# Reading a Nanobody Interface on a Copper-Binding Protein, One Substitution at a Time

The surface covered by this binder is a greasy patch with a charged rim. Methionines and a proline form its middle, lysines and arginines line one side, and a loop carrying acidic residues lies on the other. The target is a copper-binding protein, and the binder is a nanobody, a single antibody domain that makes contact mainly through three loops, CDR1 to CDR3. Every structure and every binding effect described here was computed; none was measured.

Target sequence: MKSLIKLTLATALAIGTVSGAFAQEFTKATVKKVDAKAKKVTLIHEELKSLEMPAMTMVFRVQDDAILEKLKEGANVEFVAERVNGKLTVTQVK

Starting nanobody sequence: DVQLQASGGGSVQAGGSLRLSCVASQNAERNVFRGWYRQVPGSQRERVALINPNYDEYAGSVEGRFTISRDNAKNSIYLQMNNLKPEDSAVYYCRAVGDGDYWGQGTQVTVSS

Predicted structure:
Amino acid sequence: MKSLIKLTLATALAIGTVSGAFAQEFTKATVKKVDAKAKKVTLIHEELKSLEMPAMTMVFRVQDDAILEKLKEGANVEFVAERVNGKLTVTQVK
Amino acid sequence: DVQLQASGGGSVQAGGSLRLSCVASQNAERNVFRGWYRQVPGSQRERVALINPNYDEYAGSVEGRFTISRDNAKNSIYLQMNNLKPEDSAVYYCRAVGDGDYWGQGTQVTVSS
Repeated sequence: MKSLIKLTLATALAIGTVSGAFAQEFTKATVKKVDAKAKKVTLIHEELKSLEMPAMTMVFRVQDDAILEKLKEGANVEFVAERVNGKLTVTQVK
Repeated sequence: DVQLQASGGGSVQAGGSLRLSCVASQNAERNVFRGWYRQVPGSQRERVALINPNYDEYAGSVEGRFTISRDNAKNSIYLQMNNLKPEDSAVYYCRAVGDGDYWGQGTQVTVSS
């Protein structure tokens, strides 16, 4: 068997789990405040089901400067938040 | 590491009142939210009441009957539960969210009709 066939089988198994295991929902929010020095953002966000958080205003860490550049006060954004080392962190912004 | 200690549960007849307390071991969670969740065996845990520096929020089923409050000097939050109904019976958990995300062990509330 060629190595490409083995990679295709692993990809097929990953496709089989993508529908449930790998989906990350983007959540709508308005950027209320950006603290660029602390790499933190205050978001007025819609429900975060995976974190059991309702629609609310919350402070998040920002994972890196590229994400921070996408967060402008007063803007409407869509984001993903995750628990990174136990800390609520914005890991993606559209 | 923050430890949360929930207390004040018990048995009460419908229409009665209870006050839940949750004491945090540290003050690390002052700037974000704390709250109460509840779980009936076999069901998903549901949000009951939240408080943060900017606002409080209630589940529609408890609005007007429950009041969350905070005493920062005691590192505590409270849930005043009035006009209790049998459907309010559950284990009540407190939560503190800041840099970390912490849960208390729960306190049982049982409301008899």

Residues are numbered sequentially along each chain as shown, not by an antibody numbering scheme.

In the starting model, the binder's V32 and F33 (CDR1) covered target methionines M53, M56 and M58, while L50 (CDR2) rested on target P54. In CDR3, binder D99 and D101 formed salt bridges with target R61 and R83, and the side chain of R95 hydrogen-bonded to the backbone of target L51 and E52. From the framework, R45 paired with target E52, R47 lay against P54, and the Y37 side chain bonded to the backbone of E52. Each mutant below is compared with the parent sequence, meaning the best design up to that point.

## L50Q

The L50Q mutant replaced a CDR2 leucine with glutamine, and it is predicted to bind more weakly than the parent sequence. L50 had rested against target P54. The model could not place the mutant reliably, so Q50's own contacts cannot be read. A likely reason is polarity: glutamine's amide suits a greasy proline less well than leucine does. The parent sequence stayed unchanged.

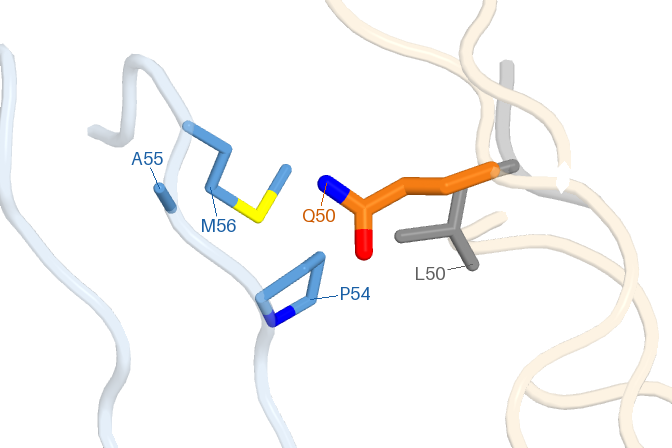
L50Q near target residues P54, A55 and M56, with the old side chain in gray, the new one in orange and the target in blue; the mutant is laid onto the parent's pose. In every panel, a dashed line is a polar contact in that particular model; the text goes by what most predictions agree on, which may be fewer bonds.

## G98D

Here a CDR3 glycine became aspartate. G98D is predicted to bind about as well as the parent sequence. G98 had only grazed target L88, and D98 made similarly light contact with M58, V59 and L88. Nearby, binder D99 now also packed against target R61 and formed a backbone-to-backbone hydrogen bond with L88, while Y102 gained a hydrogen bond to K87. Why these additions brought no predicted benefit is not clear from the contacts. The substitution was not carried forward.

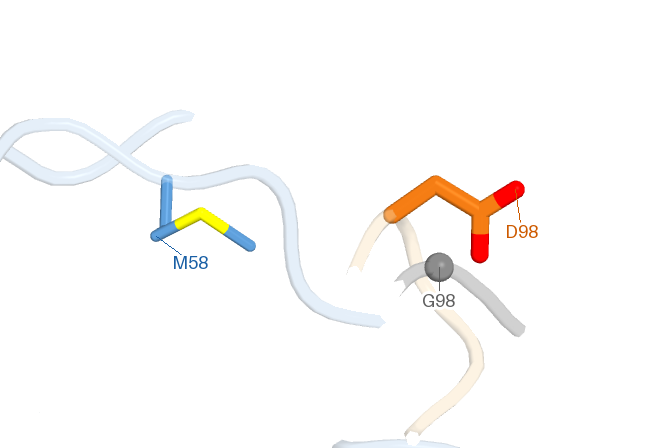
G98D beside target residue M58.

## Y55F

This CDR2 substitution removed a single hydroxyl group, and it is expected to help. The Y55 side chain had hydrogen-bonded to the backbone of target T57; F55 had no lasting contact with the target. The predicted gain therefore came despite a lost hydrogen bond, and the contacts do not explain it. F55 joined the parent sequence.

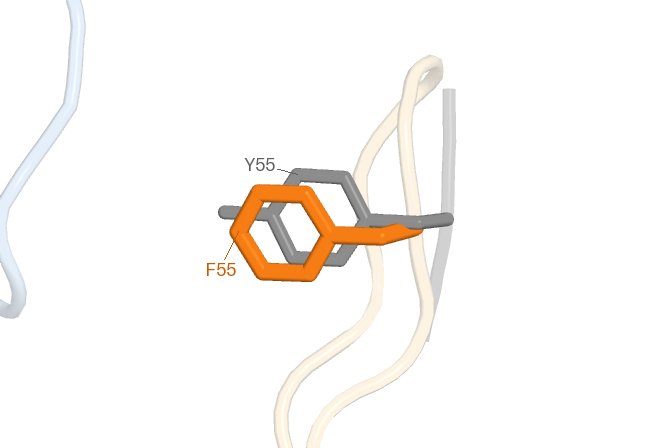
Y55F, with the old binder laid onto the new pose; no target residue is close enough to be drawn.

## N31F + V32A + G98D

This mutant changed two neighboring CDR1 residues and brought back the aspartate at position 98. It is predicted to bind more tightly than the parent sequence. Neither N31 nor F31 held a steady target contact, and the smaller A32 still packed against target M58, as V32 had. D98 lightly touched M58, V59 and L88. The whole pose shifted, with F33 now reaching M58 and D99 forming a backbone-to-backbone hydrogen bond with L88.

G98D had looked neutral by itself in the earlier parent, so it probably does not account for the gain alone, but the contributions of the other two cannot be separated. All three substitutions were carried forward.

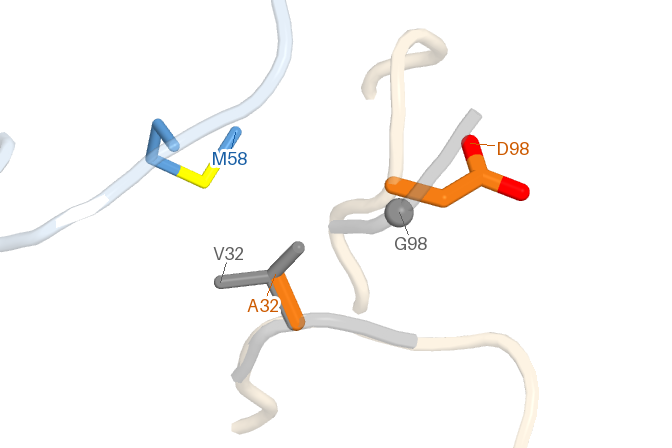
V32A and G98D near target residue M58, with the old binder laid onto the new pose.

## E29D + N52G

One substitution shortened an acidic CDR1 residue; the other stripped a CDR2 asparagine down to glycine. Together they are expected to help. Position 29 had no steady target contact before or after. N52 had brushed target M56, and G52 lost even that. Nothing in the contacts accounts for the improvement, nor can it be assigned to either substitution. Both entered the parent sequence.

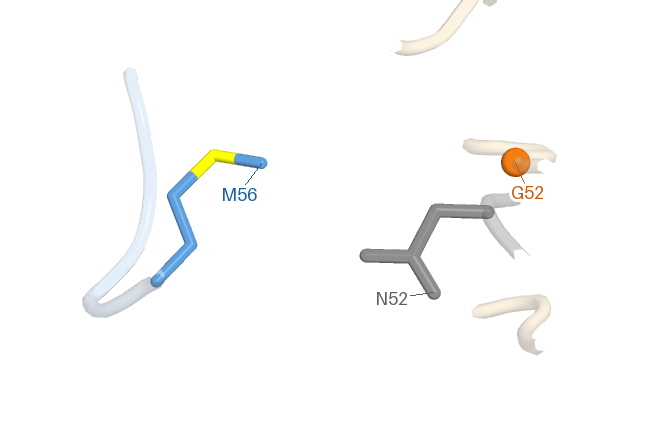
N52G near target residue M56.

## A32V + D98Y + G100A

This mutant restored valine in CDR1 and enlarged two CDR3 side chains. It is predicted to bind far more weakly. V32 still packed on target M58. Y98 kept light contact with M58 and V59 but left L88, while A100 packed on K87, where G100 had lightly touched G86, K87 and L88. Elsewhere, F33 lost M58, D101 lost its backbone-to-backbone hydrogen bond with G86, and Y102 lost its hydrogen bond to K87. The added bulk in CDR3 may have disturbed the loop's fit, though the substitutions were not tested apart. None was kept.

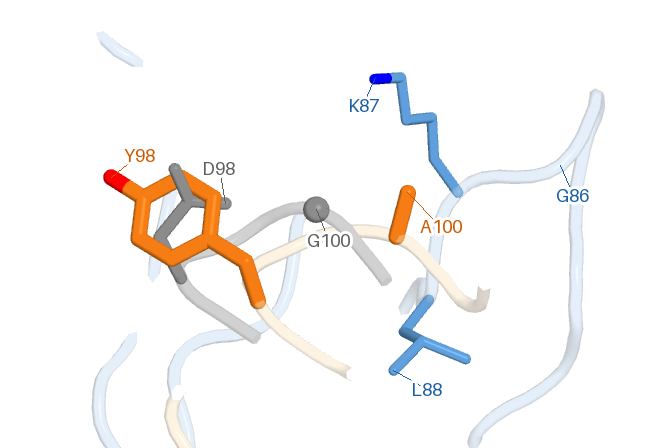
D98Y and G100A near target residues G86, K87 and L88.

## E57I + D98S

Both substitutions replaced an acid with an uncharged residue, one in CDR2 and one in CDR3. The mutant is predicted to bind more weakly. Locally little changed: I57 packed on target P54 as E57 had, and S98 touched M58, V59 and L88 as lightly as D98. The visible losses lay elsewhere, where F33 came away from M58 and R47 from P54. Those losses fit the poorer prediction but do not show which substitution caused them. The parent sequence stood.

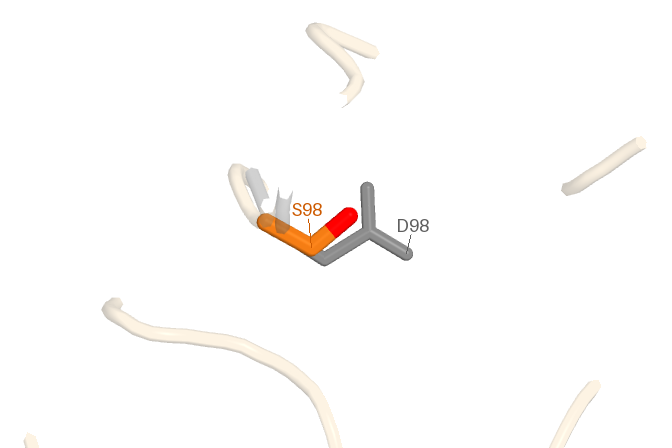
D98S, with no target residue close enough to be drawn.

## F33Y + L50S + D99K

This mutant altered all three CDRs, and it is predicted to bind far more weakly. D99 had formed salt bridges with target K40 and R61, along with a backbone-to-backbone hydrogen bond with L88; K99 kept only light contact with K40, K87 and L88. Y33 packed on P54 and M56 but no longer on M53 or M58, and S50 merely grazed P54. The hydrogen bonds of D101 with G86 and Y102 with K87 also vanished. Placing a positive lysine among the target's positive residues probably contributed, but the three effects cannot be untangled. All were dropped.

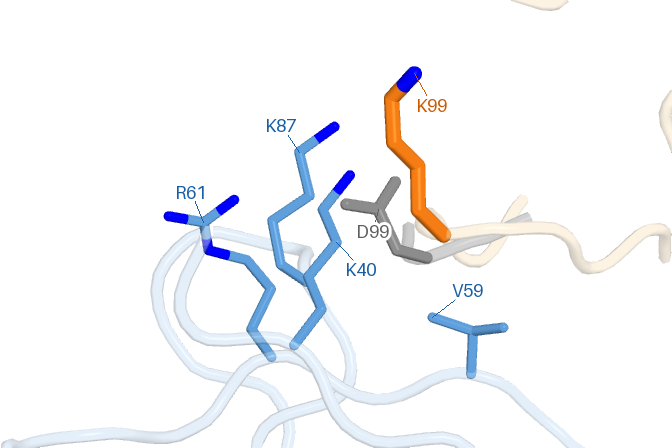
D99K near target residues K40, V59, R61 and K87.

## F55W + D99E

A larger aromatic entered CDR2, and a longer acid entered CDR3. This pair is predicted to bind more tightly than the parent sequence. E99 kept the salt bridges with target K40 and R61 and the backbone-to-backbone hydrogen bond with L88, now packing on K40 rather than R61. W55 lightly touched P54 and M56, whereas F55 had packed on M56. Some contacts were lost: F33 with M58, D101 with G86, and Y102 with K87. Keeping a negative charge opposite K40 and R61 plausibly preserved that corner, but the source of the gain is unresolved. Both substitutions were carried forward.

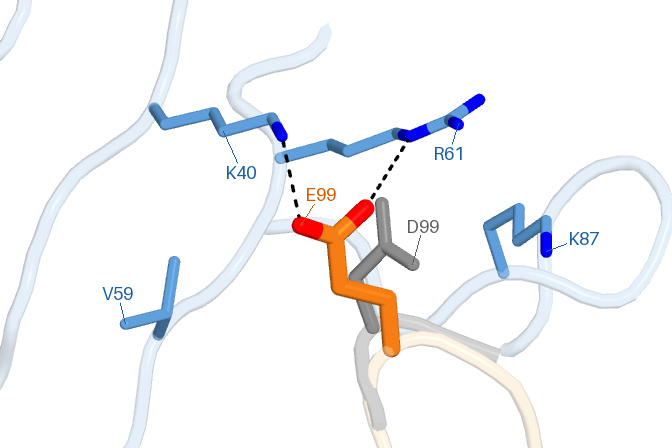
D99E near target residues K40, V59, R61 and K87.

## F33L + L50Y + D101Y

Here CDR1 lost an aromatic ring, CDR2 gained one, and a CDR3 acid became tyrosine. The mutant is predicted to bind far more weakly. In the parent sequence, F33 packed on target M53 and M56, L50 on P54, and D101 on R83 and L88, with a salt bridge to R83. The mutant's placement was too uncertain to show what replaced them. Loss of the negative charge facing R83 is one likely contributor among three changes. None was retained.

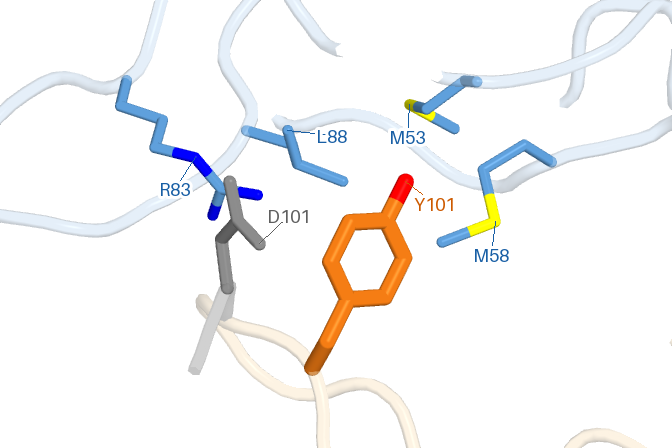
D101Y near target residues M53, M58, R83 and L88.

## L50V + D101E + Y102F

These were three conservative substitutions: a smaller greasy residue, a longer acid, and a tyrosine without its hydroxyl. The mutant is predicted to bind more tightly. V50 still packed on target P54, and E101 kept both its packing and its salt bridge with R83, though it gave up L88. F102 lost a light touch on K87. W55 now packed firmly on P54 and M56. Against that, W103 lost its packing on E52, and R45 came close to the like-charged R83. Firmer greasy contact from W55 may have helped, but no single substitution can take the credit. All three joined the parent sequence.

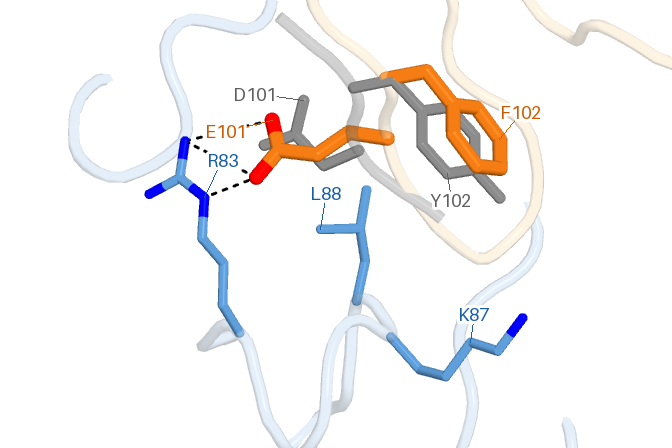
D101E and Y102F near target residues R83, K87 and L88.

## A32T + E99M + E101S

This mutant made CDR1 more polar and removed two CDR3 acids. It is predicted to bind far more weakly. A32 had packed on target M58, E99 had paired with K40 and R61, and E101 with R83. No dependable placement emerged, so the new contacts are unknown. Losing the negative charges that faced three basic target residues offers a plausible reason, although A32T may also have mattered. The parent sequence was unchanged.

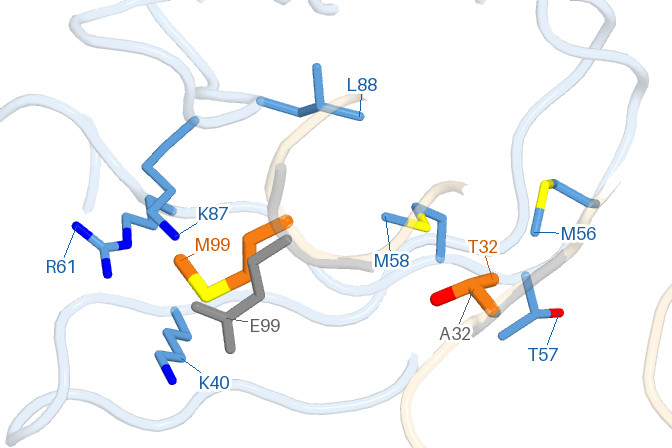
A32T and E99M near target residues K40, M56, T57, M58, R61, K87 and L88, with the mutant laid onto the parent's pose.

## F33I + G100I

Isoleucine replaced a CDR1 phenylalanine and a CDR3 glycine. The pair is predicted to bind far more weakly. F33 had packed on target M53 and M56; I33 held only M56. I100 kept slight contact with G86 and K87 but lost L88. Isoleucine is smaller than phenylalanine and lacks its flat ring, which probably left the methionines less well covered. The bulk added at position 100 may also have hurt. Neither substitution was kept.

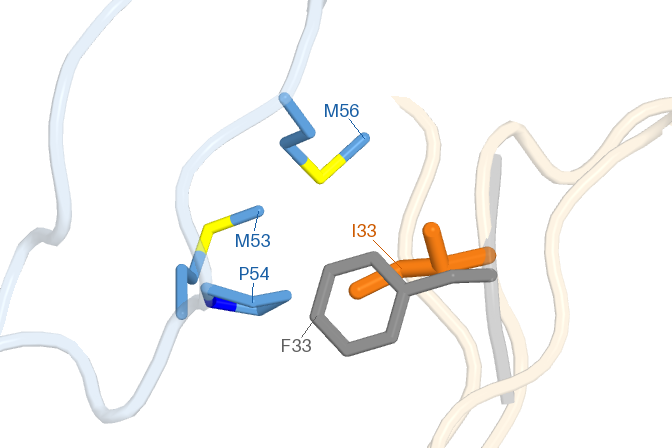
F33I near target residues M53, P54 and M56.

## E57W + V97Y + D98S

Two large aromatics and a serine went in together, and the mutant is predicted to bind far more weakly. Yet many contacts looked richer. W57 packed on target P54, and Y97 packed on M58 and L88 while its side chain hydrogen-bonded to the backbone of L88. F33 reached M58, R47 reached M53, the backbone of E99 bonded to K87, and R45 moved away from R83. On the other side, S98 lost D98's light contacts, and E99 lost its packing on K40 and its salt bridge with R61. That lost charge pairing may be part of the cost, but the contacts do not fully explain so large a drop. The parent sequence stayed.

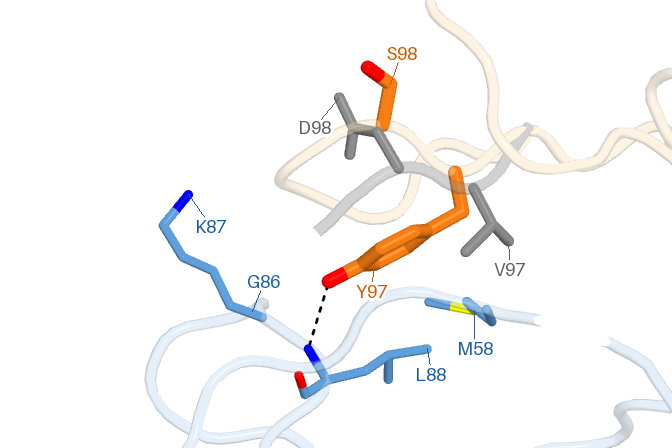
V97Y and D98S near target residues M58, G86, K87 and L88, with the old binder laid onto the new pose.

## R95S + D98Q

This mutant shortened a CDR3 arginine and neutralized the nearby aspartate. It is predicted to bind far more weakly. The R95 side chain had hydrogen-bonded to the backbone of target L51 and E52, despite lying near the like-charged R83. D98 had only grazed M58 and L88. The mutant could not be placed with any certainty. Serine is probably too short to replace arginine's reach, though D98Q was never tested separately. Neither change was adopted.

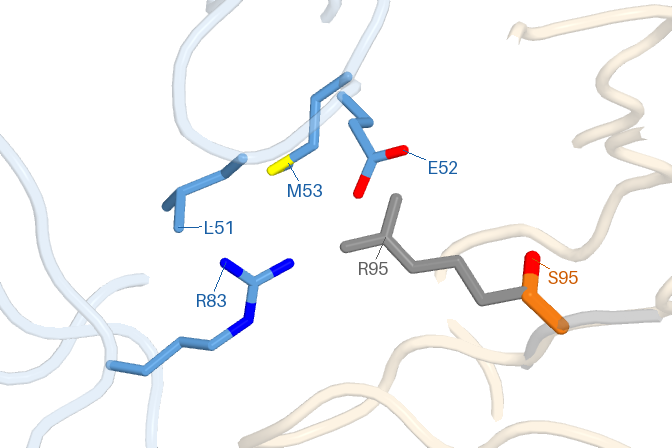
R95S near target residues L51, E52, M53 and R83, with the mutant laid onto the parent's pose.

## F33T

This lone CDR1 substitution exchanged phenylalanine for threonine, and it is predicted to bind far more weakly. F33 had packed on target M53 and M56. The model offered no trustworthy placement for T33. Because nothing else changed, the predicted loss belongs to this position: a small, partly polar side chain is likely a poor substitute for a large aromatic one beside methionines. F33 remained.

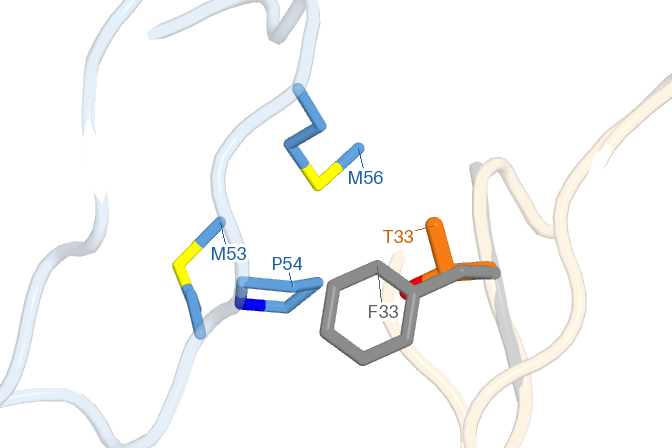
F33T near target residues M53, P54 and M56, with the mutant laid onto the parent's pose.

## The best design

The overall best was the L50V + D101E + Y102F mutant, which also carried every substitution accepted before it. It is predicted to bind far more tightly than the starting nanobody.

Final nanobody sequence: DVQLQASGGGSVQAGGSLRLSCVASQNADRFAFRGWYRQVPGSQRERVAVIGPNWDEYAGSVEGRFTISRDNAKNSIYLQMNNLKPEDSAVYYCRAVDEGEFWGQGTQVTVSS

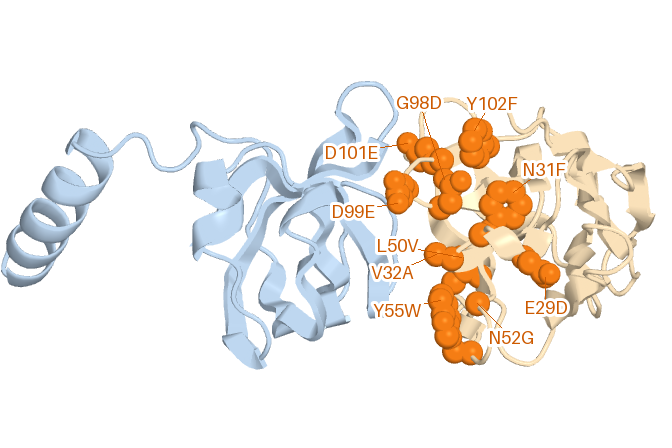
The whole final complex, with the target in pale blue, the binder in pale orange, and side chains that differ from the start as orange spheres.

## What this target wants from a binder

The predictions favor a greasy center flanked by well-placed charges. At binder position 33, they favor phenylalanine against target M53 and M56. Threonine alone was predicted to be much worse, and tyrosine, leucine and isoleucine appeared only in mutants that also fared badly. Position 50 appears to want a modest greasy side chain against P54: leucine and valine both served, while glutamine alone was expected to hurt. At position 32, small greasy residues could cover M58, and alanine is the one in the best design.

CDR3 should present acids to the target's basic rim. Aspartate and glutamate were both compatible with good predictions at position 99, facing K40 and R61, and at position 101, facing R83. Uncharged or positive replacements there always came in poorly ranked combinations, so their separate costs remain uncertain. R95 seems worth keeping for its hydrogen bonds to the L51 and E52 backbone, with the same caution. The framework residues Y37, R45 and R47 also contribute modelled contacts around E47, E52 and P54, but they were never varied.

Position 55 tolerated the loss of its hydrogen bond, and tryptophan there eventually packed on P54 and M56. Extra bulk at positions 97, 98 and 100 is best approached warily, since it appeared only in mutants predicted to be far weaker. The broader lesson is that more contacts did not guarantee a better prediction, and some improvements had no visible cause at the interface.